An aspartate projecting from a loop was the most distinctive residue of the site, ringed by side chains from both halves of an antibody Fv. It belonged to the target, a YbhB/YbcL family Raf kinase inhibitor-like protein from Lactobacillales.

Target sequence: MQLTSTGIHNGYFDDIYGGYSDALNEIGMPTYSIPFIIEQAPADTVTYAAIFYDLDAYEVTKGFPWIHWTLANLKATTVLANSSQQSPAFVQGVNTWHSPMTDNQAAEASACYGGMTPPNRDHTYTLTVFALDCSLDLEDGFYLNQLTTAMKGHILDKAVLEAKYRQFKH

Starting Fv: VH: EVQLVQSGAEVKKPGSSVKVSCKASGGTLSGVYISWVRQAPGQGLEWMGVIVPYLGIINYAQKFQGRVTITADESTSTAYMELSSLRSEDTAVYYCARTDLLQNQGPSWGQGTLVTVSS VL: NFMLTQPHSVSESPGKTVTISCTRSSGVIELANVQWYQQRPGSAPTTVIYEDDKRPSGVPDRFSGSIDSSSNSASLTISGLKTEDEADYYCQSGGGYLFIKVFGGGTKLTVL

Predicted starting complex, target first:
Amino acid sequence: MQLTSTGIHNGYFDDIYGGYSDALNEIGMPTYSIPFIIEQAPADTVTYAAIFYDLDAYEVTKGFPWIHWTLANLKATTVLANSSQQSPAFVQGVNTWHSPMTDNQAAEASACYGGMTPPNRDHTYTLTVFALDCSLDLEDGFYLNQLTTAMKGHILDKAVLEAKYRQFKH
Amino acid sequence: EVQLVQSGAEVKKPGSSVKVSCKASGGTLSGVYISWVRQAPGQGLEWMGVIVPYLGIINYAQKFQGRVTITADESTSTAYMELSSLRSEDTAVYYCARTDLLQNQGPSWGQGTLVTVSS
Amino acid sequence: NFMLTQPHSVSESPGKTVTISCTRSSGVIELANVQWYQQRPGSAPTTVIYEDDKRPSGVPDRFSGSIDSSSNSASLTISGLKTEDEADYYCQSGGGYLFIKVFGGGTKLTVL
């Protein structure tokens, strides 16, 4: 299985997918989600799940990565830009913009794609997509641990796509 | 446990600028945001703005947009608030308030800095 | 975007209980954390309640915070009033946008 994205140029996600975007929600979180394409998935694939995260965030959080997007029950292999905000057929989990690190903003505002805002330097962001043999019993607002538990024993294949986002300066 | 120590009182002329410092003694700015709040004599608390170093966020109250600049120096654990084009109505006690989101117990407040603007 | 309205003053006798209200004019009060600050004359504010109902270390349990969704308001309740509780009290909530803060106008508590 392979992943590509039309939103990546010269190893960087375009500015629109992070803090330099004008697409902000009511709490000021960037929401314009990354596009990606899944190719060469197993023939018995029923759905896809994905996790989009930043391990370099450990440098600024002093203890944990930043989860930018989680999704499940995706059936399409082409995910268009801004799909997170377009009433998608897939379900979406709570991202790290709903956490103590953002003073506990409302979960419903953060059950979607949350944009990239690396404050100290360029960070590397990781998209991991899982091909699954079933649909998962998850609803919008699920947590990452509920996704990983639900996927156990159902993963047919996975693929990883990495790119950078440039340091977000005011 | 973490103490905020602000710079001393200042007397300024109209049209000048003031820069108030706020040093976090015994702590860092990691996982921390700093708000600036002022209080004119006999008045309530007025929020001026915030800096969130670990997210790269700086937001100002609309009233102060264009006159206030908030910065932080993570190497010295010090935040700064600079207010320009001072007027007599800017006479107030200026407070910094620090929130540690990793060990949150609400904001800790600095002792305040009296800024007097007089001719 | 919105206002937090507090009574200008409240008074009560030592040993009694007082409640100070903080009403949000628009939006949903439950969707942002509410803080309460005590300010004695000539002193900096101190936090007595954070995250709606939590007390910092060293704040007595006679201070409590609550949220009333039906009236879109927060309350600070001080039981067993002491003369040292005479102070100004401010509520503060999130402004909807990340890290924007809104303060109530303040309430003078007199203990007589």

Nothing was measured in a laboratory; every structure and outcome was computed. H: and L: mark heavy- and light-chain residues, numbered sequentially along each chain, and target residues carry no prefix.

In the starting model the aspartate, D103, formed a hydrogen bond with H:Y33 and a salt bridge with L:K101, while its backbone bonded to L:N33. Each mutant was made from the baseline, the best design up to that point.

## Mutant 1

When Y to V at position H:54 and L to E at position L:98 were introduced, predicted binding declined. The tyrosine had hydrogen-bonded to the M101 backbone, and the leucine had rested against W97 and Q105. The mutant could not be placed reliably, and either swap might have been responsible.

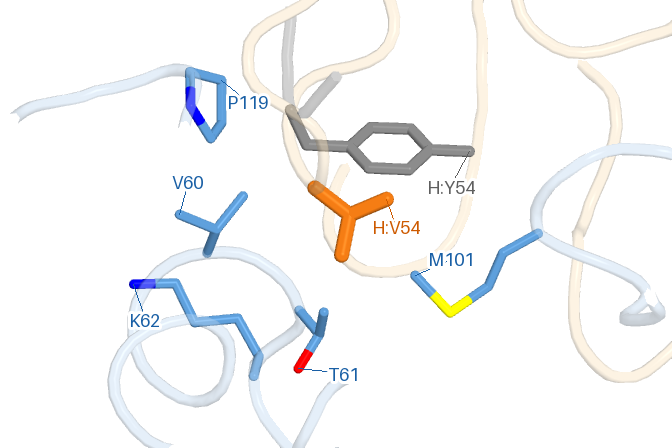
Y to V at position H:54 near V60, M101 and P119, with the old side chain gray, the new one orange and target residues blue. Throughout, dashed lines are the polar contacts of just the one model drawn; the discussion ignores those that don't recur across predictions.

## Mutant 2

Owing to G to R at position H:56 and L to R at position H:101, the modelled interaction was undermined. The glycine backbone had bonded to H170, and the leucine had lain against M101 and D103. Lost nonpolar packing was a possible cause, but no dependable structure emerged.

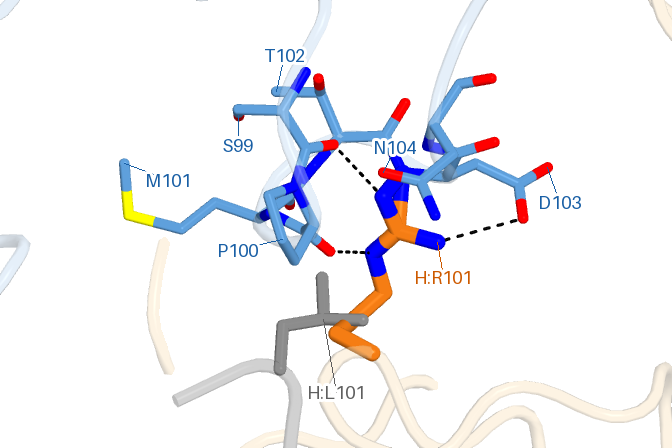
L to R at position H:101, beside M101, T102 and D103.

## Mutant 3

Y to A at position H:33 was flagged as probably looser than the baseline in the prediction. Alanine could not supply the hydrogen bond to D103, and the binding geometry became uncertain, suggesting that the tyrosine helped anchor that loop.

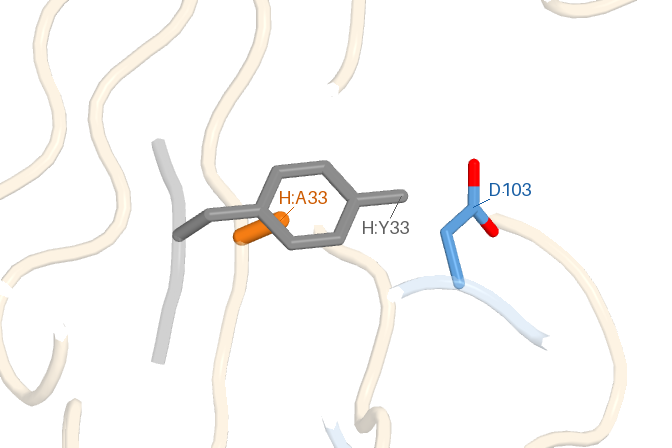
Y to A at position H:33, with D103.

## Mutant 4

Relative to the baseline, Y to F at position H:54 made the computed interaction weaker, leaving no trustworthy pose. Phenylalanine kept the ring and lacked only the hydroxyl, which implicated the hydrogen bond to the M101 backbone.

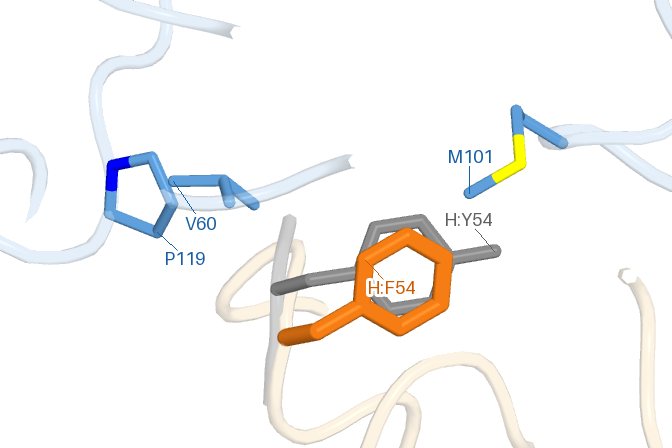
Y to F at position H:54, among V60, M101 and P119.

## Mutant 5

When Y to R at position H:33 entered the baseline, predicted binding fell. A cation might have seemed a natural partner for D103, yet no convincing complex formed. Charge apparently could not replace the shape and hydrogen-bond geometry of tyrosine.

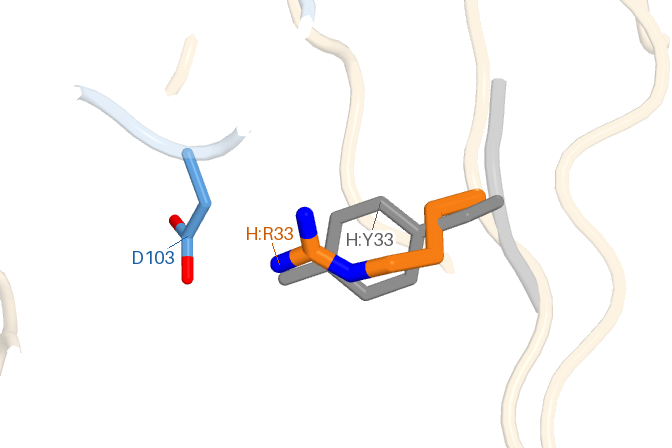
Y to R at position H:33, with D103.

## Mutant 6

With Y to N at position L:97 and F to Y at position L:99, the modelled interaction suffered. The original rings had covered I27 and G28, and T102, respectively. The new arrangement was unresolved, so the smaller side chain and the added hydroxyl both remained suspects.

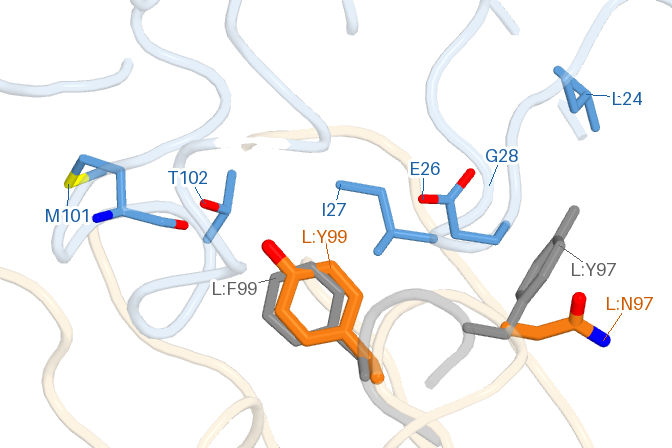
Y to N at position L:97 and F to Y at position L:99, laid onto the earlier pose near I27, G28 and T102.

## Mutant 7

Y to F at position H:54 with F to P at position L:99 was predicted to be probably looser. The hydroxyl that bonded to M101 was again missing, as was the ring against T102. Without a reliable structure, proline's share was unknown.

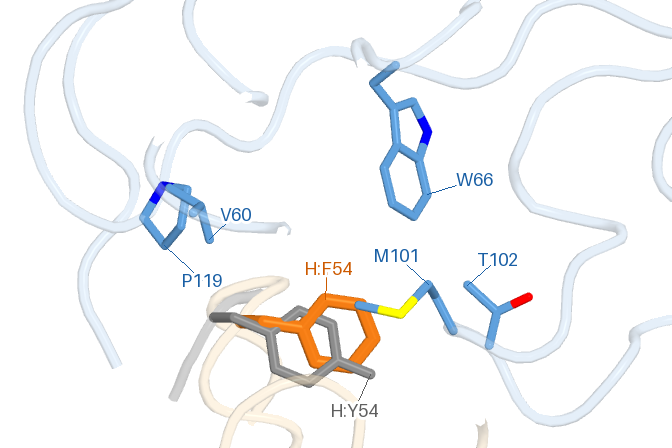
Y to F at position H:54, near W66, M101 and T102.

## Mutant 8

Compared with the baseline, Y to F at position H:54 and L to D at position H:101 weakened predicted binding. Besides the lost hydroxyl, a carboxylate replacing the leucine next to D103 may have brought repulsion, although the model settled on no clear geometry.

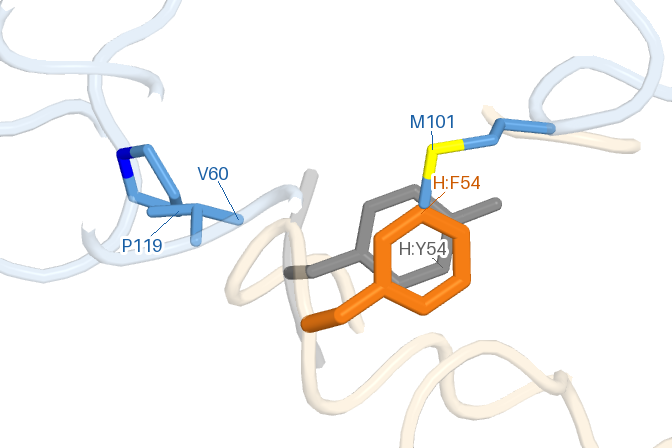
Y to F at position H:54, with V60, M101 and P119.

## Mutant 9

When G to F at position H:31 and V to R at position L:28 were introduced, predicted binding improved, and the mutant became the baseline. Where valine had lacked a steady partner, arginine made a salt bridge to E108 and bonded through its backbone to E26. The phenylalanine only grazed T61.

The pose also shifted, adding a hydrogen bond from H:N104 to D103 and breaking the backbone bond between L:L98 and I27. Charge pairing was a plausible explanation, but neither swap was tested alone.

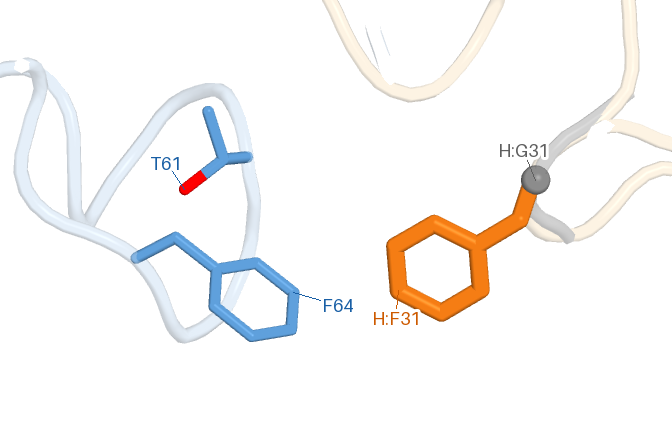
G to F at position H:31 near T61 and F64, with the old binder laid onto the new pose.

## Mutant 10

Because of G to S at position L:27 and R to E at position L:28, the computed interaction was eroded. Serine, like glycine, merely brushed E26. Glutamate lost the arginine's links to E26 and E108, as might be expected of an acid facing acids.

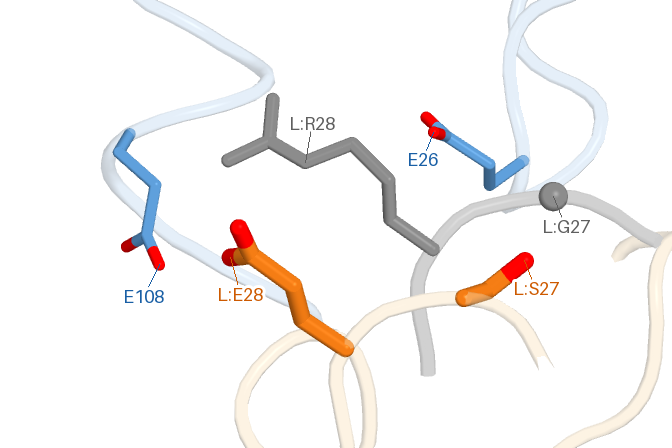
G to S at position L:27 and R to E at position L:28, with E26 and E108.

## Mutant 11

L to I at position H:55 with I to L at position L:100 was probably indistinguishable from the baseline in predicted binding. H:I55 settled against V60, which leucine had only skimmed, and neither isomer at L:100 held a steady contact. These conservative swaps were not kept.

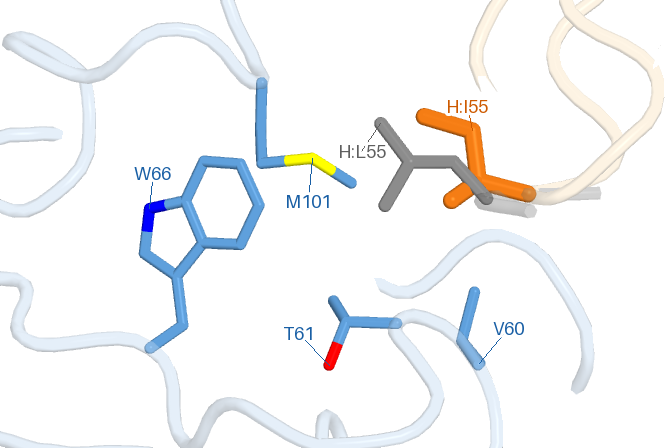
L to I at position H:55, among V60, T61, W66 and M101.

## Mutant 12

Against the baseline, F to S at position H:31 and Y to T at position L:97 made the modelled interaction weaker. Serine gave up only a faint touch on T61. The tyrosine, however, had made a backbone bond to I27 and spread across a surface including M29, P30 and W97. Threonine scarcely reached G28, so this was probably the costlier swap.

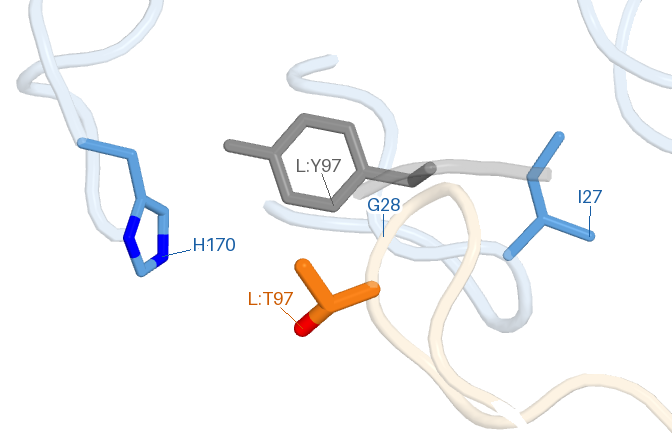
Y to T at position L:97 near I27 and G28, with the old binder laid onto the new pose.

## Mutant 13

When Y to L at position H:33 and G to K at position L:96 were introduced, predicted binding dropped. Lysine found new contacts with target L24 and the G28 backbone, but leucine forfeited the hydrogen bond to D103. That loss fitted the earlier results at H:33.

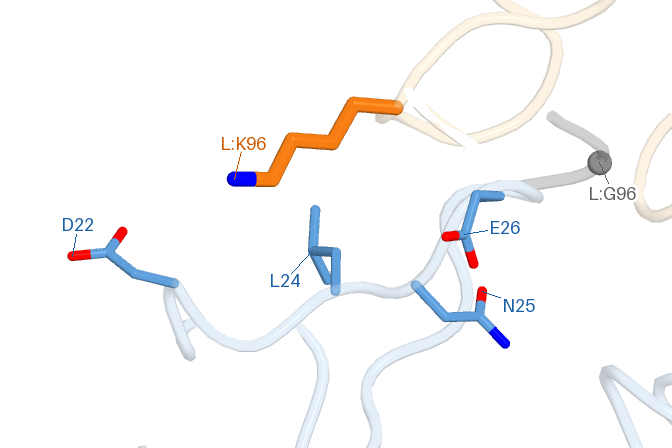
G to K at position L:96 near target L24, N25 and E26, with the old binder laid onto the new pose.

## Mutant 14

Through G to R at position H:56 and L to I at position L:31, the computed interaction was reinforced, and both joined the baseline. Arginine lay against N120, whereas glycine had hardly met P119. Isoleucine kept leucine's contacts with E26, E108 and A109 and added I27 and A106. Nearby, L:R28 traded its backbone bond to E26 for a salt bridge.

The credit could not be divided, but the tolerance of H:R56 here cast suspicion on H:R101 in mutant 2.

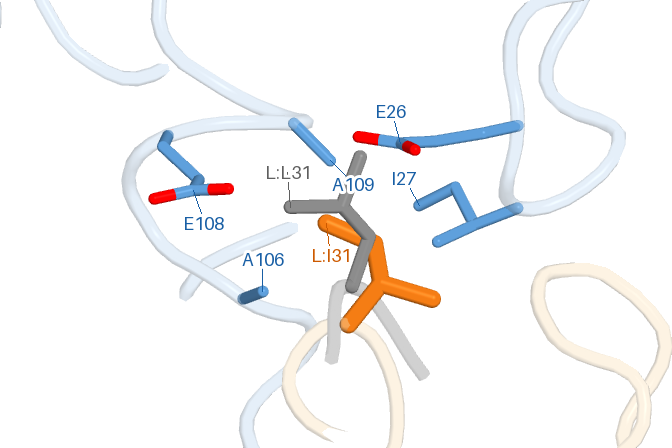
L to I at position L:31, among E26, I27, A106, E108 and A109.

## Mutant 15

G to L at position L:95 was flagged by the prediction as probably tighter, and was carried forward. Glycine had made only glancing contact with I27, whereas leucine nestled against it. The added hydrophobic contact seemed to outweigh packing lost elsewhere, at A106 and T102.

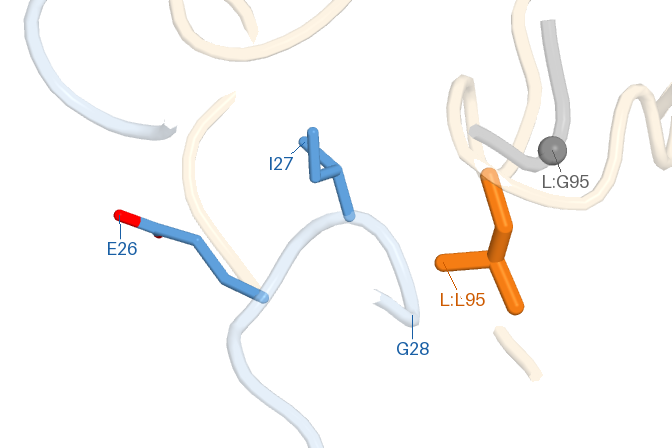
G to L at position L:95, beside E26, I27 and G28.

## Mutant 16

Relative to the baseline, L to F at position H:55 and N to D at position L:33 made the predicted interaction far weaker, with no credible pose. Leucine had fitted against W66 and W97, and asparagine had bonded to the D103 backbone. The larger ring may have crowded the tryptophans, or the new acid may have repelled D103.

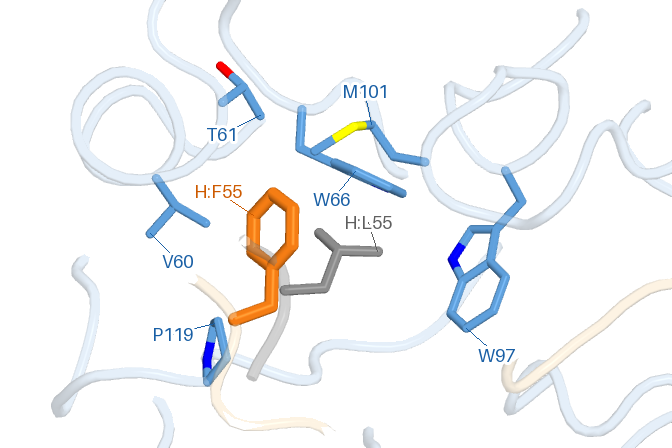
L to F at position H:55, near W66, W97 and M101.

## Mutant 17

When Y to D at position L:97 was introduced, predicted binding declined sharply. Tyrosine had bonded to the I27 backbone and covered I27 through P30 as well as W97; aspartate just brushed I27 and G28. A small, charged side chain appeared ill suited to this largely nonpolar surface.

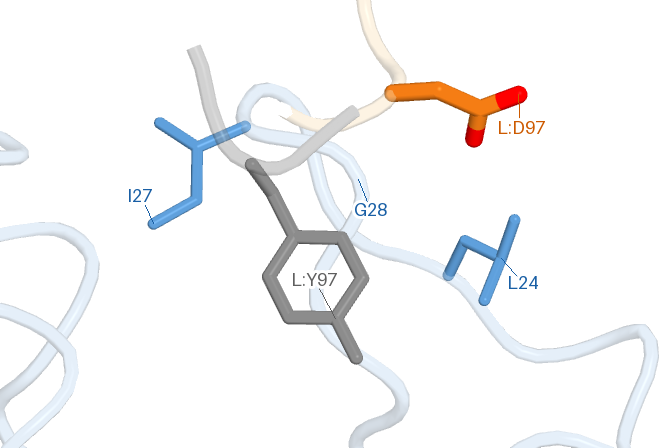
Y to D at position L:97 near target L24, I27 and G28, with the old binder laid onto the new pose.

## What the predictions favored

Mutant 15 was the best design, with predicted binding far better than that of the start. It carried H:F31, H:R56, L:R28, L:I31 and L:L95.

Final Fv: VH: EVQLVQSGAEVKKPGSSVKVSCKASGGTLSFVYISWVRQAPGQGLEWMGVIVPYLRIINYAQKFQGRVTITADESTSTAYMELSSLRSEDTAVYYCARTDLLQNQGPSWGQGTLVTVSS VL: NFMLTQPHSVSESPGKTVTISCTRSSGRIEIANVQWYQQRPGSAPTTVIYEDDKRPSGVPDRFSGSIDSSSNSASLTISGLKTEDEADYYCQSGLGYLFIKVFGGGTKLTVL

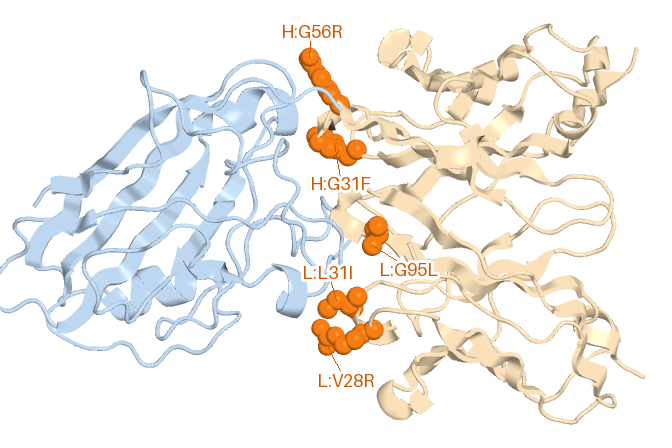
The whole final complex, with the target pale blue, the binder pale orange and side chains that differ from the start as orange spheres.

The predictions favored precise polar partners for the loop bearing M101 and D103: tyrosines at H:33 and H:54, accompanied in the model by L:N33, H:N104 and L:K101, with leucine packing at H:101. Around I27 they favored nonpolar bulk, namely a broad aromatic ring at L:97 and leucine at L:95. Support for a cation at L:28, facing E26 and E108, came only from paired swaps, as did that for L:I31, H:F31, H:R56 and an aliphatic residue at H:55.

The clearest changes to avoid were replacing either of those heavy-chain tyrosines and exchanging the ring at L:97 for a small polar group. Less certainly, the predictions also disfavored charge at H:101 and new acids near E26, D103 or E108.